# Stepwise mutation of a minibinder against thioredoxin

The starting design was an 81-residue helical minibinder set against a thioredoxin from the Terrabacteria group. All structures and binding effects described here were model predictions, and experiments might show otherwise.

Target sequence: MIVNIKEIESENIDLAMKKSDKIIIDFFTKWCPSCRMVAMNLEEFEENHPEVLIIQIDAGEYKTLTDLYKVKTAPTLLFFKNGNYLDRHQGFIEAEEIASVFENNE

Starting binder sequence: SMSALEYLKSPEFRKKVEELAGKGDEEKYVKLAKKFVNGGLDLDEMTVDQLKSWIKEVAELQGMSEENGYRFFAIILEELQ

The two are predicted to dock like this:
Amino acid sequence: MIVNIKEIESENIDLAMKKSDKIIIDFFTKWCPSCRMVAMNLEEFEENHPEVLIIQIDAGEYKTLTDLYKVKTAPTLLFFKNGNYLDRHQGFIEAEEIASVFENNE
Amino acid sequence: SMSALEYLKSPEFRKKVEELAGKGDEEKYVKLAKKFVNGGLDLDEMTVDQLKSWIKEVAELQGMSEENGYRFFAIILEELQ
């Protein structure tokens, strides 16, 4: 499932993250072509991994949350498994590499 | 000043793309363009300089020539209409 933070009840990201064992948070900005291409790759990834919850956050709009997660560039993907931070990736990434992050961190 | 949307519709842009005519995998570019515009793309709010920067970055990331980047954005305009 891919959702924007605005679609989450009360924008409570911590509660939403408890609903899935595997989470990706996509921090993006509006005027960012690599962000749009990563979103395309996340859609491709999600077709084959429907159990993964993907939460998309406009870093320019949600500055406090962006700072909390120490995100300094867009796009940045944060990976969580079983409620624990797993890894992050800055910049362009393809769907196969997105999948490998979970596979390499069993 | 001219928006990215106005530039993509301009005779200047059309002439540039026509000079590049006919080479490459159009089916691949149509598939990519459909994914790229998914969720909407607001070209009216984009400047021509931002568009040209986007063309170069997308072309680099997709492994296409800059010229084919211009063809790709011509296809993006078609998918938005």

The binder lay across the target's Trp31–Cys32 loop and the helix that follows it. From binder helix 3, Lys35 rested on target Met40, and Phe36 on target Arg36, Met37 and Met40. Binder Phe36, Asn38 and Gly40 made backbone hydrogen bonds to target Arg36, and Asn38 also bonded to target Glu43. In the binder's loop, Glu45 and Met46 lay against target Trp31. From helix 4, Trp54, Glu57, Val58, Leu61 and Gln62 together covered target Trp31 through Ser34, Met37 and Phe92.

Each step mutated the working design, meaning the best binder so far, and was compared with it.

## 1. p.Phe36Gln

Binding was evaluated for p.Phe36Gln, which hurt predicted binding. The phenylalanine in helix 3 had contacted target Arg36, Met37 and Met40, whereas the variant could not be placed reliably on the target. A polar amide was probably a poor substitute for an aromatic ring against the methionines. Phe36 was retained.

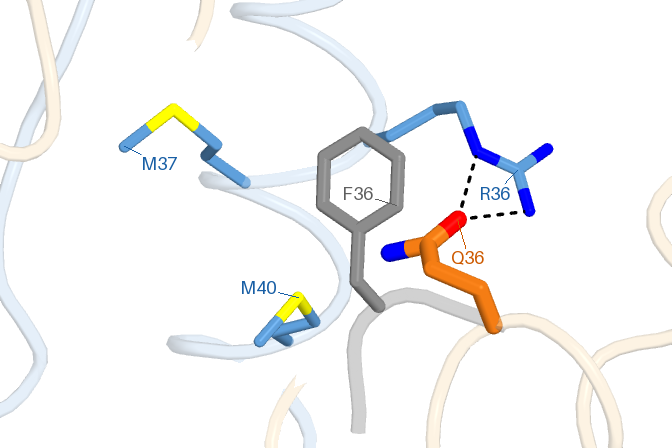
Binder p.Phe36Gln beside target Arg36, Met37 and Met40, with the old side chain gray, the new one orange and target residues blue. Throughout, dashed lines are the polar contacts of just the one model drawn; the description keeps to bonds found in a majority of the models.

## 2. p.Glu57Ser

In the model, p.Glu57Ser appeared to be neutral. Serine lay against target Pro33 from helix 4, as glutamate had, and binder Leu32 settled more closely on target Met40. The proline contact seemed to need neither a long side chain nor a charge. The working design kept Glu57.

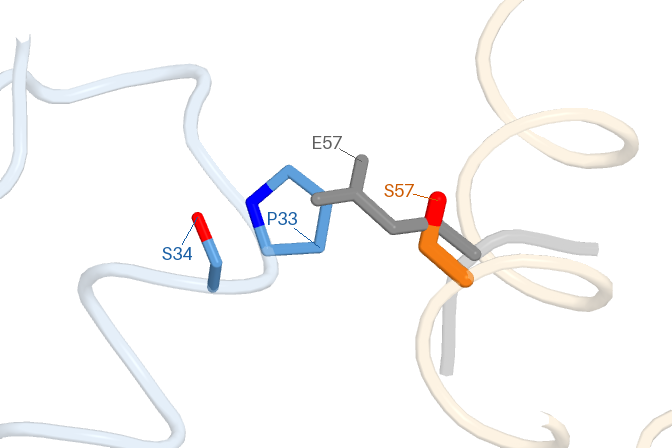
Binder p.Glu57Ser beside target Pro33 and Ser34.

## 3. p.Phe36Leu and p.Met46Ile

With p.Phe36Leu and p.Met46Ile together, predicted binding went down. No dependable complex emerged to compare with the original contacts of Phe36 on target Arg36, Met37 and Met40, or of the binder's Met46 on target Trp31. Both replacements were hydrophobic, but leucine lacks a flat ring and isoleucine lacks methionine's flexible reach. Either could have been responsible, and neither was kept.

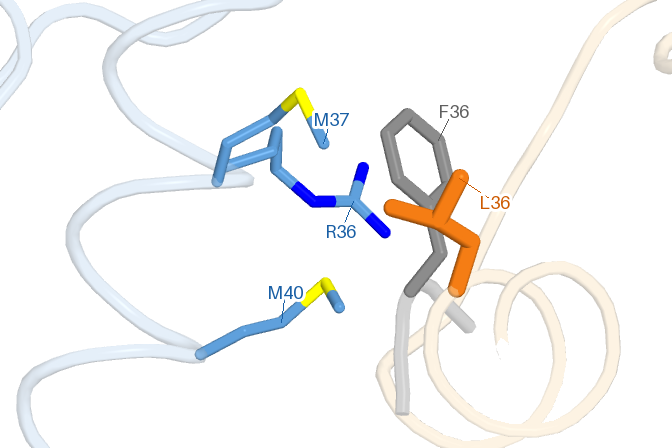
Binder p.Phe36Leu beside target Arg36, Met37 and Met40.

## 4. p.Lys35Leu and p.Leu41Ile

For the variant carrying p.Lys35Leu and p.Leu41Ile, computed affinity decreased relative to the working design. Binder Lys35 had rested on target Met40, while Leu41, in the loop, had only grazed target Arg36. The variant's position was uncertain. Removing a positive charge near the target's glutamates may have cost something, although the two mutations were not separated. Both were discarded.

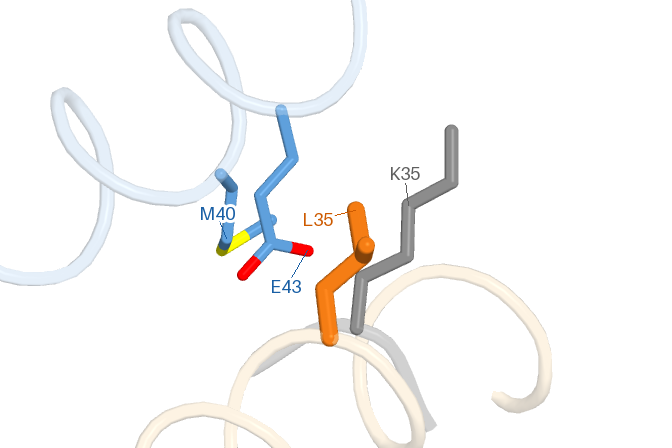
Binder p.Lys35Leu, overlaid on the earlier design's pose, beside target Met40 and Glu43.

## 5. p.Met46Ile and p.Trp54Tyr

When the binder took on p.Met46Ile and p.Trp54Tyr, its engagement with the target was predicted to be impaired. Both original residues had contacted target Trp31, and Trp54 had also covered target Cys32 and Pro33. Altering them together may have disturbed the fit around this loop, but the model gave no trustworthy arrangement to inspect. The working design was unchanged.

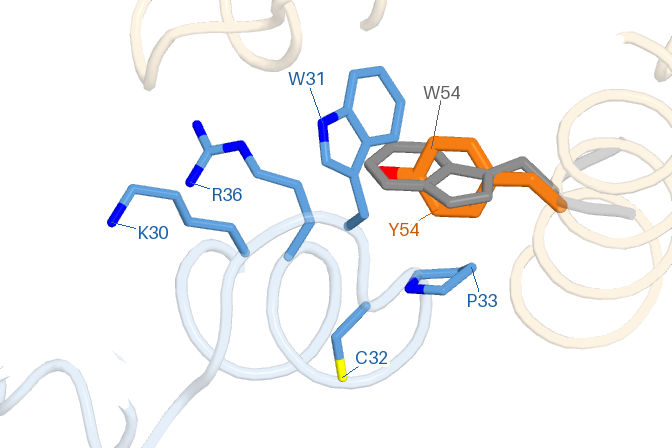
Binder p.Trp54Tyr beside target Lys30, Trp31, Cys32, Pro33 and Arg36.

## 6. p.Leu32Gln, p.Lys35Arg and p.Asp42Glu

The combination of p.Leu32Gln, p.Lys35Arg and p.Asp42Glu helped predicted binding. In helix 3, Gln32 sat against target Met40, which leucine had only brushed. Arg35 kept lysine's contact with that methionine, reached target Glu43 and Glu44, and formed salt bridges with target Glu44 and Glu47. In the loop, Glu42 lightly touched target Lys30 and Trp31, where aspartate had grazed only the tryptophan. Binder Asn38 also drew closer to target Glu43, and binder Trp54 to target Arg36.

Arginine's long side chain and broad charged tip plausibly suited the acidic stretch of the target helix, but no mutation could be credited individually. All three entered the working design.

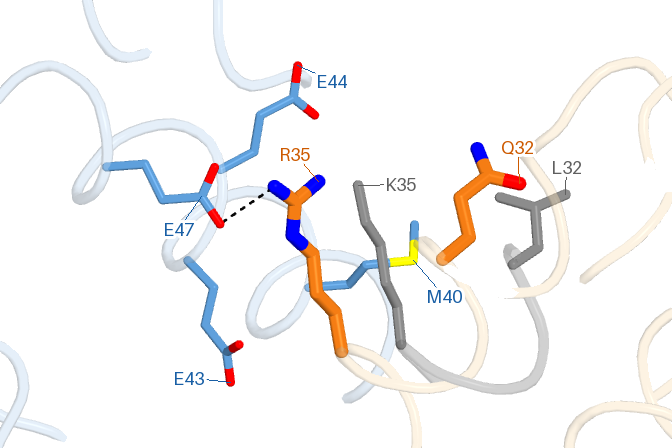
Binder p.Lys35Arg and p.Leu32Gln beside target Met40, Glu43, Glu44 and Glu47.

## 7. p.Arg35Lys and p.Trp54Tyr

In the model, p.Arg35Lys with p.Trp54Tyr appeared to compromise binding severely. The pair replaced the arginine that had bridged to target Glu44 and Glu47 and shrank the ring covering target Trp31, Cys32, Pro33 and Arg36. No reliable complex was obtained. Lysine had not made those salt bridges in the starting design, so their loss was a possible cause, though the tyrosine's share was unknown. Neither mutation was kept.

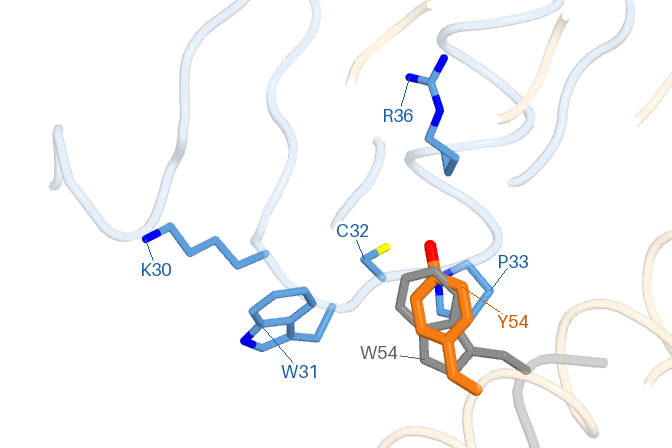
Binder p.Trp54Tyr beside target Lys30, Trp31, Cys32, Pro33 and Arg36.

## 8. p.Trp54Phe

With p.Trp54Phe alone, predicted binding went down sharply. Tryptophan had spanned target Trp31, Cys32, Pro33 and Arg36, and the phenylalanine variant found no convincing placement. An aromatic ring by itself seemed insufficient here, perhaps because phenylalanine is smaller and has no polar group. Trp54 stayed.

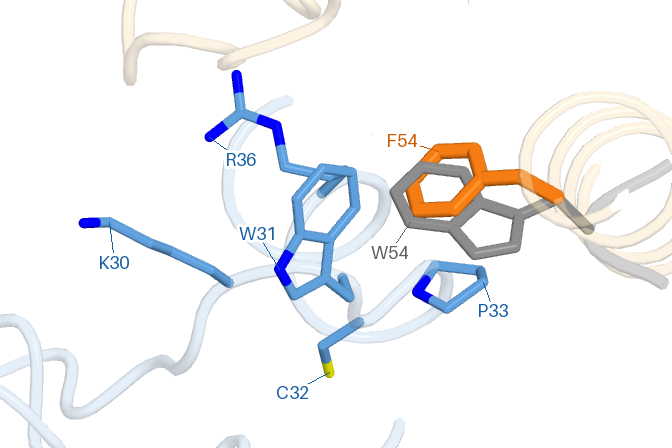
Binder p.Trp54Phe beside target Lys30, Trp31, Cys32, Pro33 and Arg36.

## 9. p.Leu41Phe

For p.Leu41Phe, computed affinity increased relative to the working design. Where leucine had scarcely reached target Arg36 from the binder's loop, phenylalanine lay against it. Aromatic faces pair well with arginine side chains, which may have outweighed the loss of binder Gly40's backbone hydrogen bond to the same residue. Phe41 was carried forward.

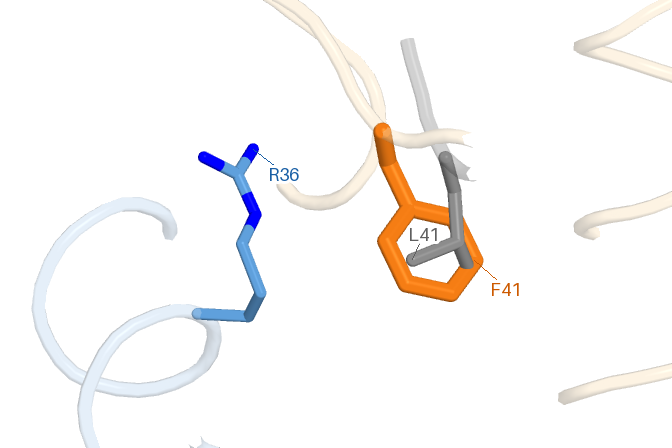
Binder p.Leu41Phe beside target Arg36.

## 10. p.Trp54Tyr and p.Gln62Asn

When the binder took on p.Trp54Tyr and p.Gln62Asn, its engagement was predicted to be enhanced. Tyr54 kept tryptophan's contacts with target Trp31, Cys32 and Pro33 but no longer rested on target Arg36. The shorter Asn62 still met target Met37, and binder Val58 gained contact with target Pro33.

Tyr54 had featured in the losses of steps 5 and 7, but with different accompanying mutations and without Phe41. That phenylalanine may have made a second ring on target Arg36 dispensable, or the smaller residues may have let helix 4 settle closer. Both mutations were adopted, with their separate contributions unresolved.

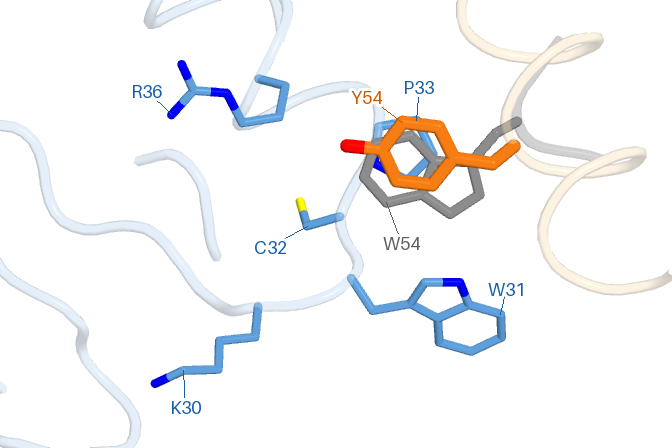
Binder p.Trp54Tyr beside target Lys30, Trp31, Cys32, Pro33 and Arg36.

## 11. p.Leu61Phe

Binding was evaluated for p.Leu61Phe, which greatly hurt predicted binding. From helix 4, leucine had fitted against target Ser34, Met37 and Phe92. The variant had no well-defined position, suggesting that the larger, rigid ring could not be accommodated among them. Leu61 was retained.

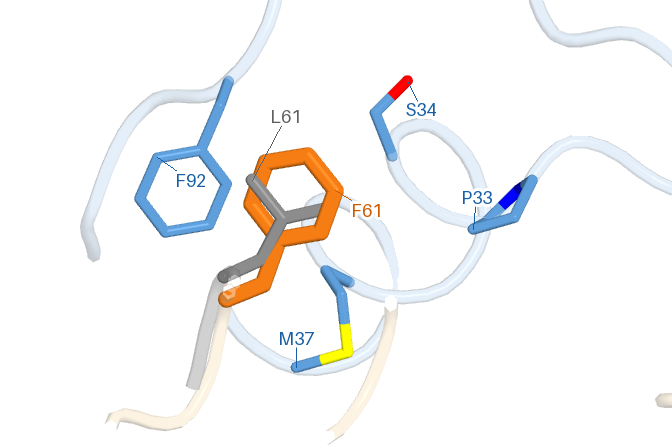
Binder p.Leu61Phe beside target Pro33, Ser34, Met37 and Phe92.

## 12. p.Phe36Ile

In the model, p.Phe36Ile appeared to compromise binding heavily. Phenylalanine's contacts with target Arg36, Met37 and Met40 gave way to an uncertain complex. Taken with the glutamine and leucine variants, this suggested that the site needed the breadth of the ring and that hydrophobicity alone was not enough. Phe36 remained.

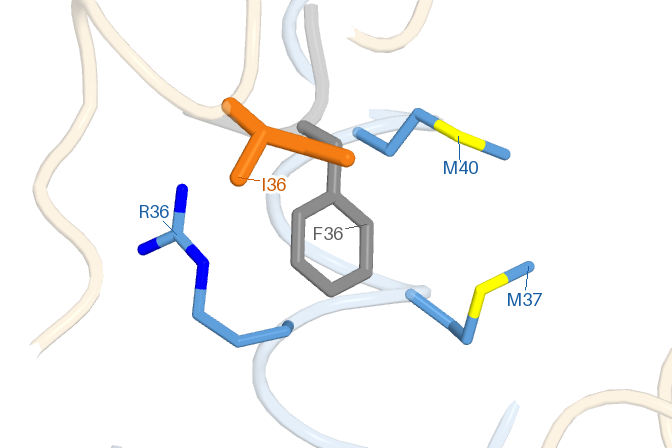
Binder p.Phe36Ile, overlaid on the earlier design's pose, beside target Arg36, Met37 and Met40.

## 13. p.Gln50Tyr

With p.Gln50Tyr, predicted binding went up. Glutamine in helix 4 had already lain against target Trp31. Tyrosine preserved that contact and added a hydrogen bond to the tryptophan's backbone. Its ring and hydroxyl probably suited a loop offering both an aromatic surface and an accessible main chain. Tyr50 joined the working design.

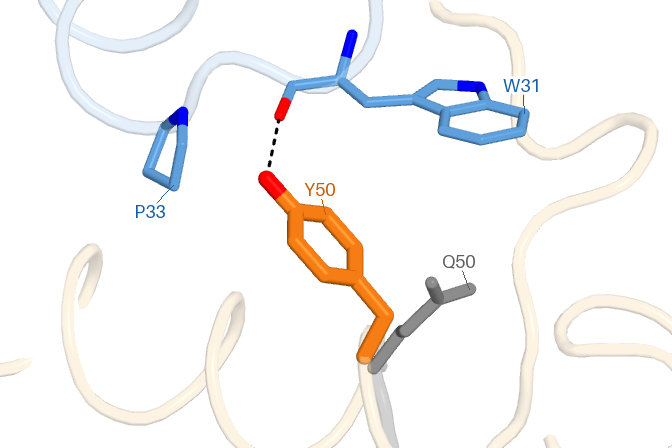
Binder p.Gln50Tyr beside target Trp31 and Pro33.

## 14. p.Phe72Tyr

For p.Phe72Tyr, computed affinity fell far below that of the working design. Phe72, in helix 5, had made only glancing contact with target Met40, yet the variant could not be positioned with confidence. So slight a contact did not explain the loss, and the added hydroxyl may instead have disturbed the binder's own packing. The mutation was discarded.

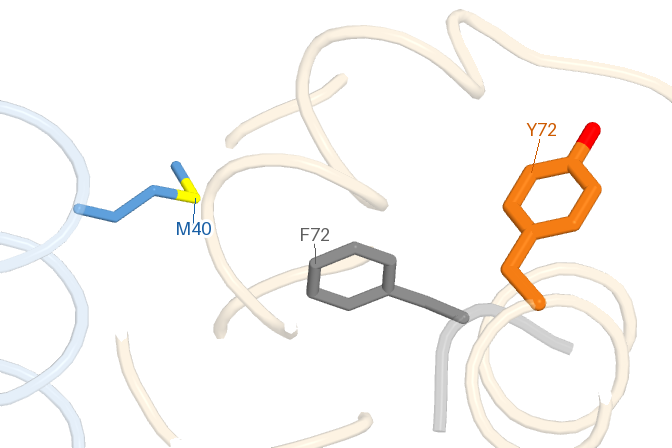
Binder p.Phe72Tyr, overlaid on the earlier design's pose, beside target Met40.

## 15. p.Val58Leu

When the binder took on p.Val58Leu, its engagement was predicted to be strongly impaired. Valine in helix 4 had nestled against target Pro33 and Met37, while leucine yielded no credible complex. As at binder position 61, extra bulk probably crowded a close fit. Val58 was kept.

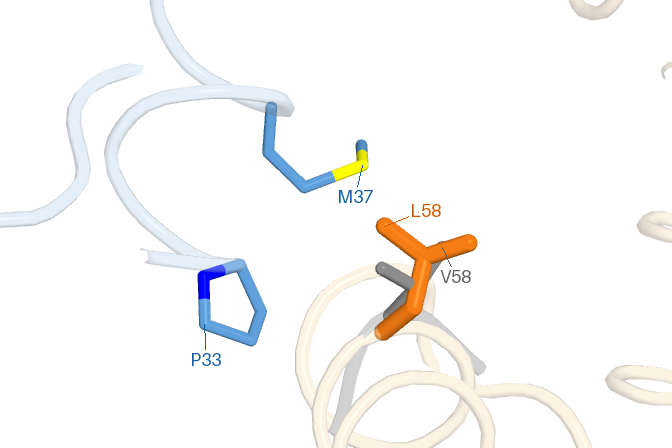
Binder p.Val58Leu beside target Pro33 and Met37.

## 16. p.Gln32Met

Binding was evaluated for p.Gln32Met, which hurt predicted binding substantially. Methionine rested on target Met40 just as glutamine had, while binder Val58 lost its contact with target Pro33. These small differences did not account for the size of the drop. Gln32 was retained.

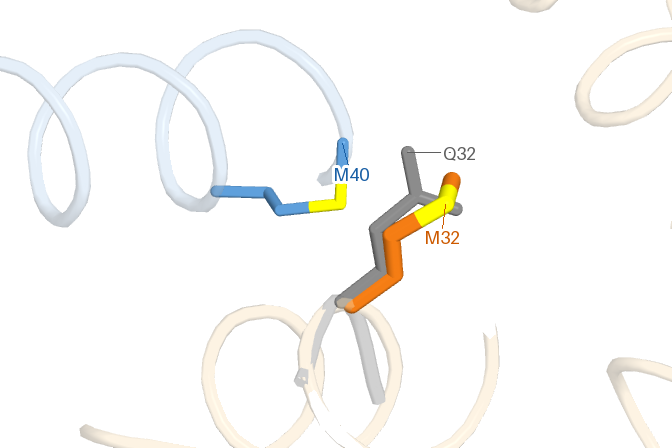
Binder p.Gln32Met beside target Met40.

## The final design

The best design was the one reached in step 13, and it was predicted to bind far better than the start. It carried p.Leu32Gln, p.Lys35Arg, p.Leu41Phe, p.Asp42Glu, p.Gln50Tyr, p.Trp54Tyr and p.Gln62Asn.

Final binder sequence: SMSALEYLKSPEFRKKVEELAGKGDEEKYVKQAKRFVNGGFELDEMTVDYLKSYIKEVAELNGMSEENGYRFFAIILEELQ

Its interface was modelled with confidence. Binder Glu42 formed a salt bridge with target Lys30, binder Asp44 made a backbone hydrogen bond to target Trp31, and the bond from binder Gly40 to target Arg36 was present again.

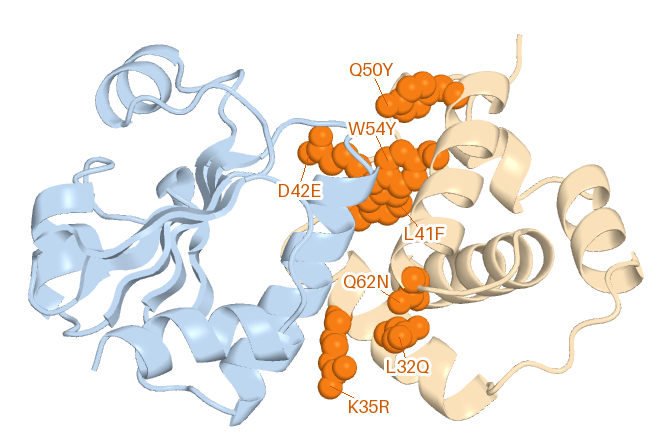
The whole final complex, with the target pale blue, the binder pale orange and side chains that differ from the start shown as orange spheres.

## What the predictions favored

The predictions favored aromatic binder residues along the target's Trp31 loop and adjoining helix. Phe36 covered target Arg36, Met37 and Met40, and Phe41 added a ring against target Arg36, which the binder also held through backbone hydrogen bonds. Around target Trp31, the favored design used Tyr50 for packing and hydrogen bonding, supported by Met46 and Tyr54. Binder position 54 accepted tryptophan or, in the right surroundings, tyrosine.

Compact aliphatic side chains were preferred at binder Val58 and Leu61, facing target Pro33, Ser34, Met37 and Phe92. At the edges, binder Arg35 complemented target Glu44 and Glu47, and binder Glu42 complemented target Lys30, although these mutations arrived together. Binder position 57 tolerated serine as well as glutamate.

The binder changes that the predictions argued against were removing the ring at position 36, enlarging positions 58 or 61, and placing phenylalanine at 54, tyrosine at 72 or methionine at 32.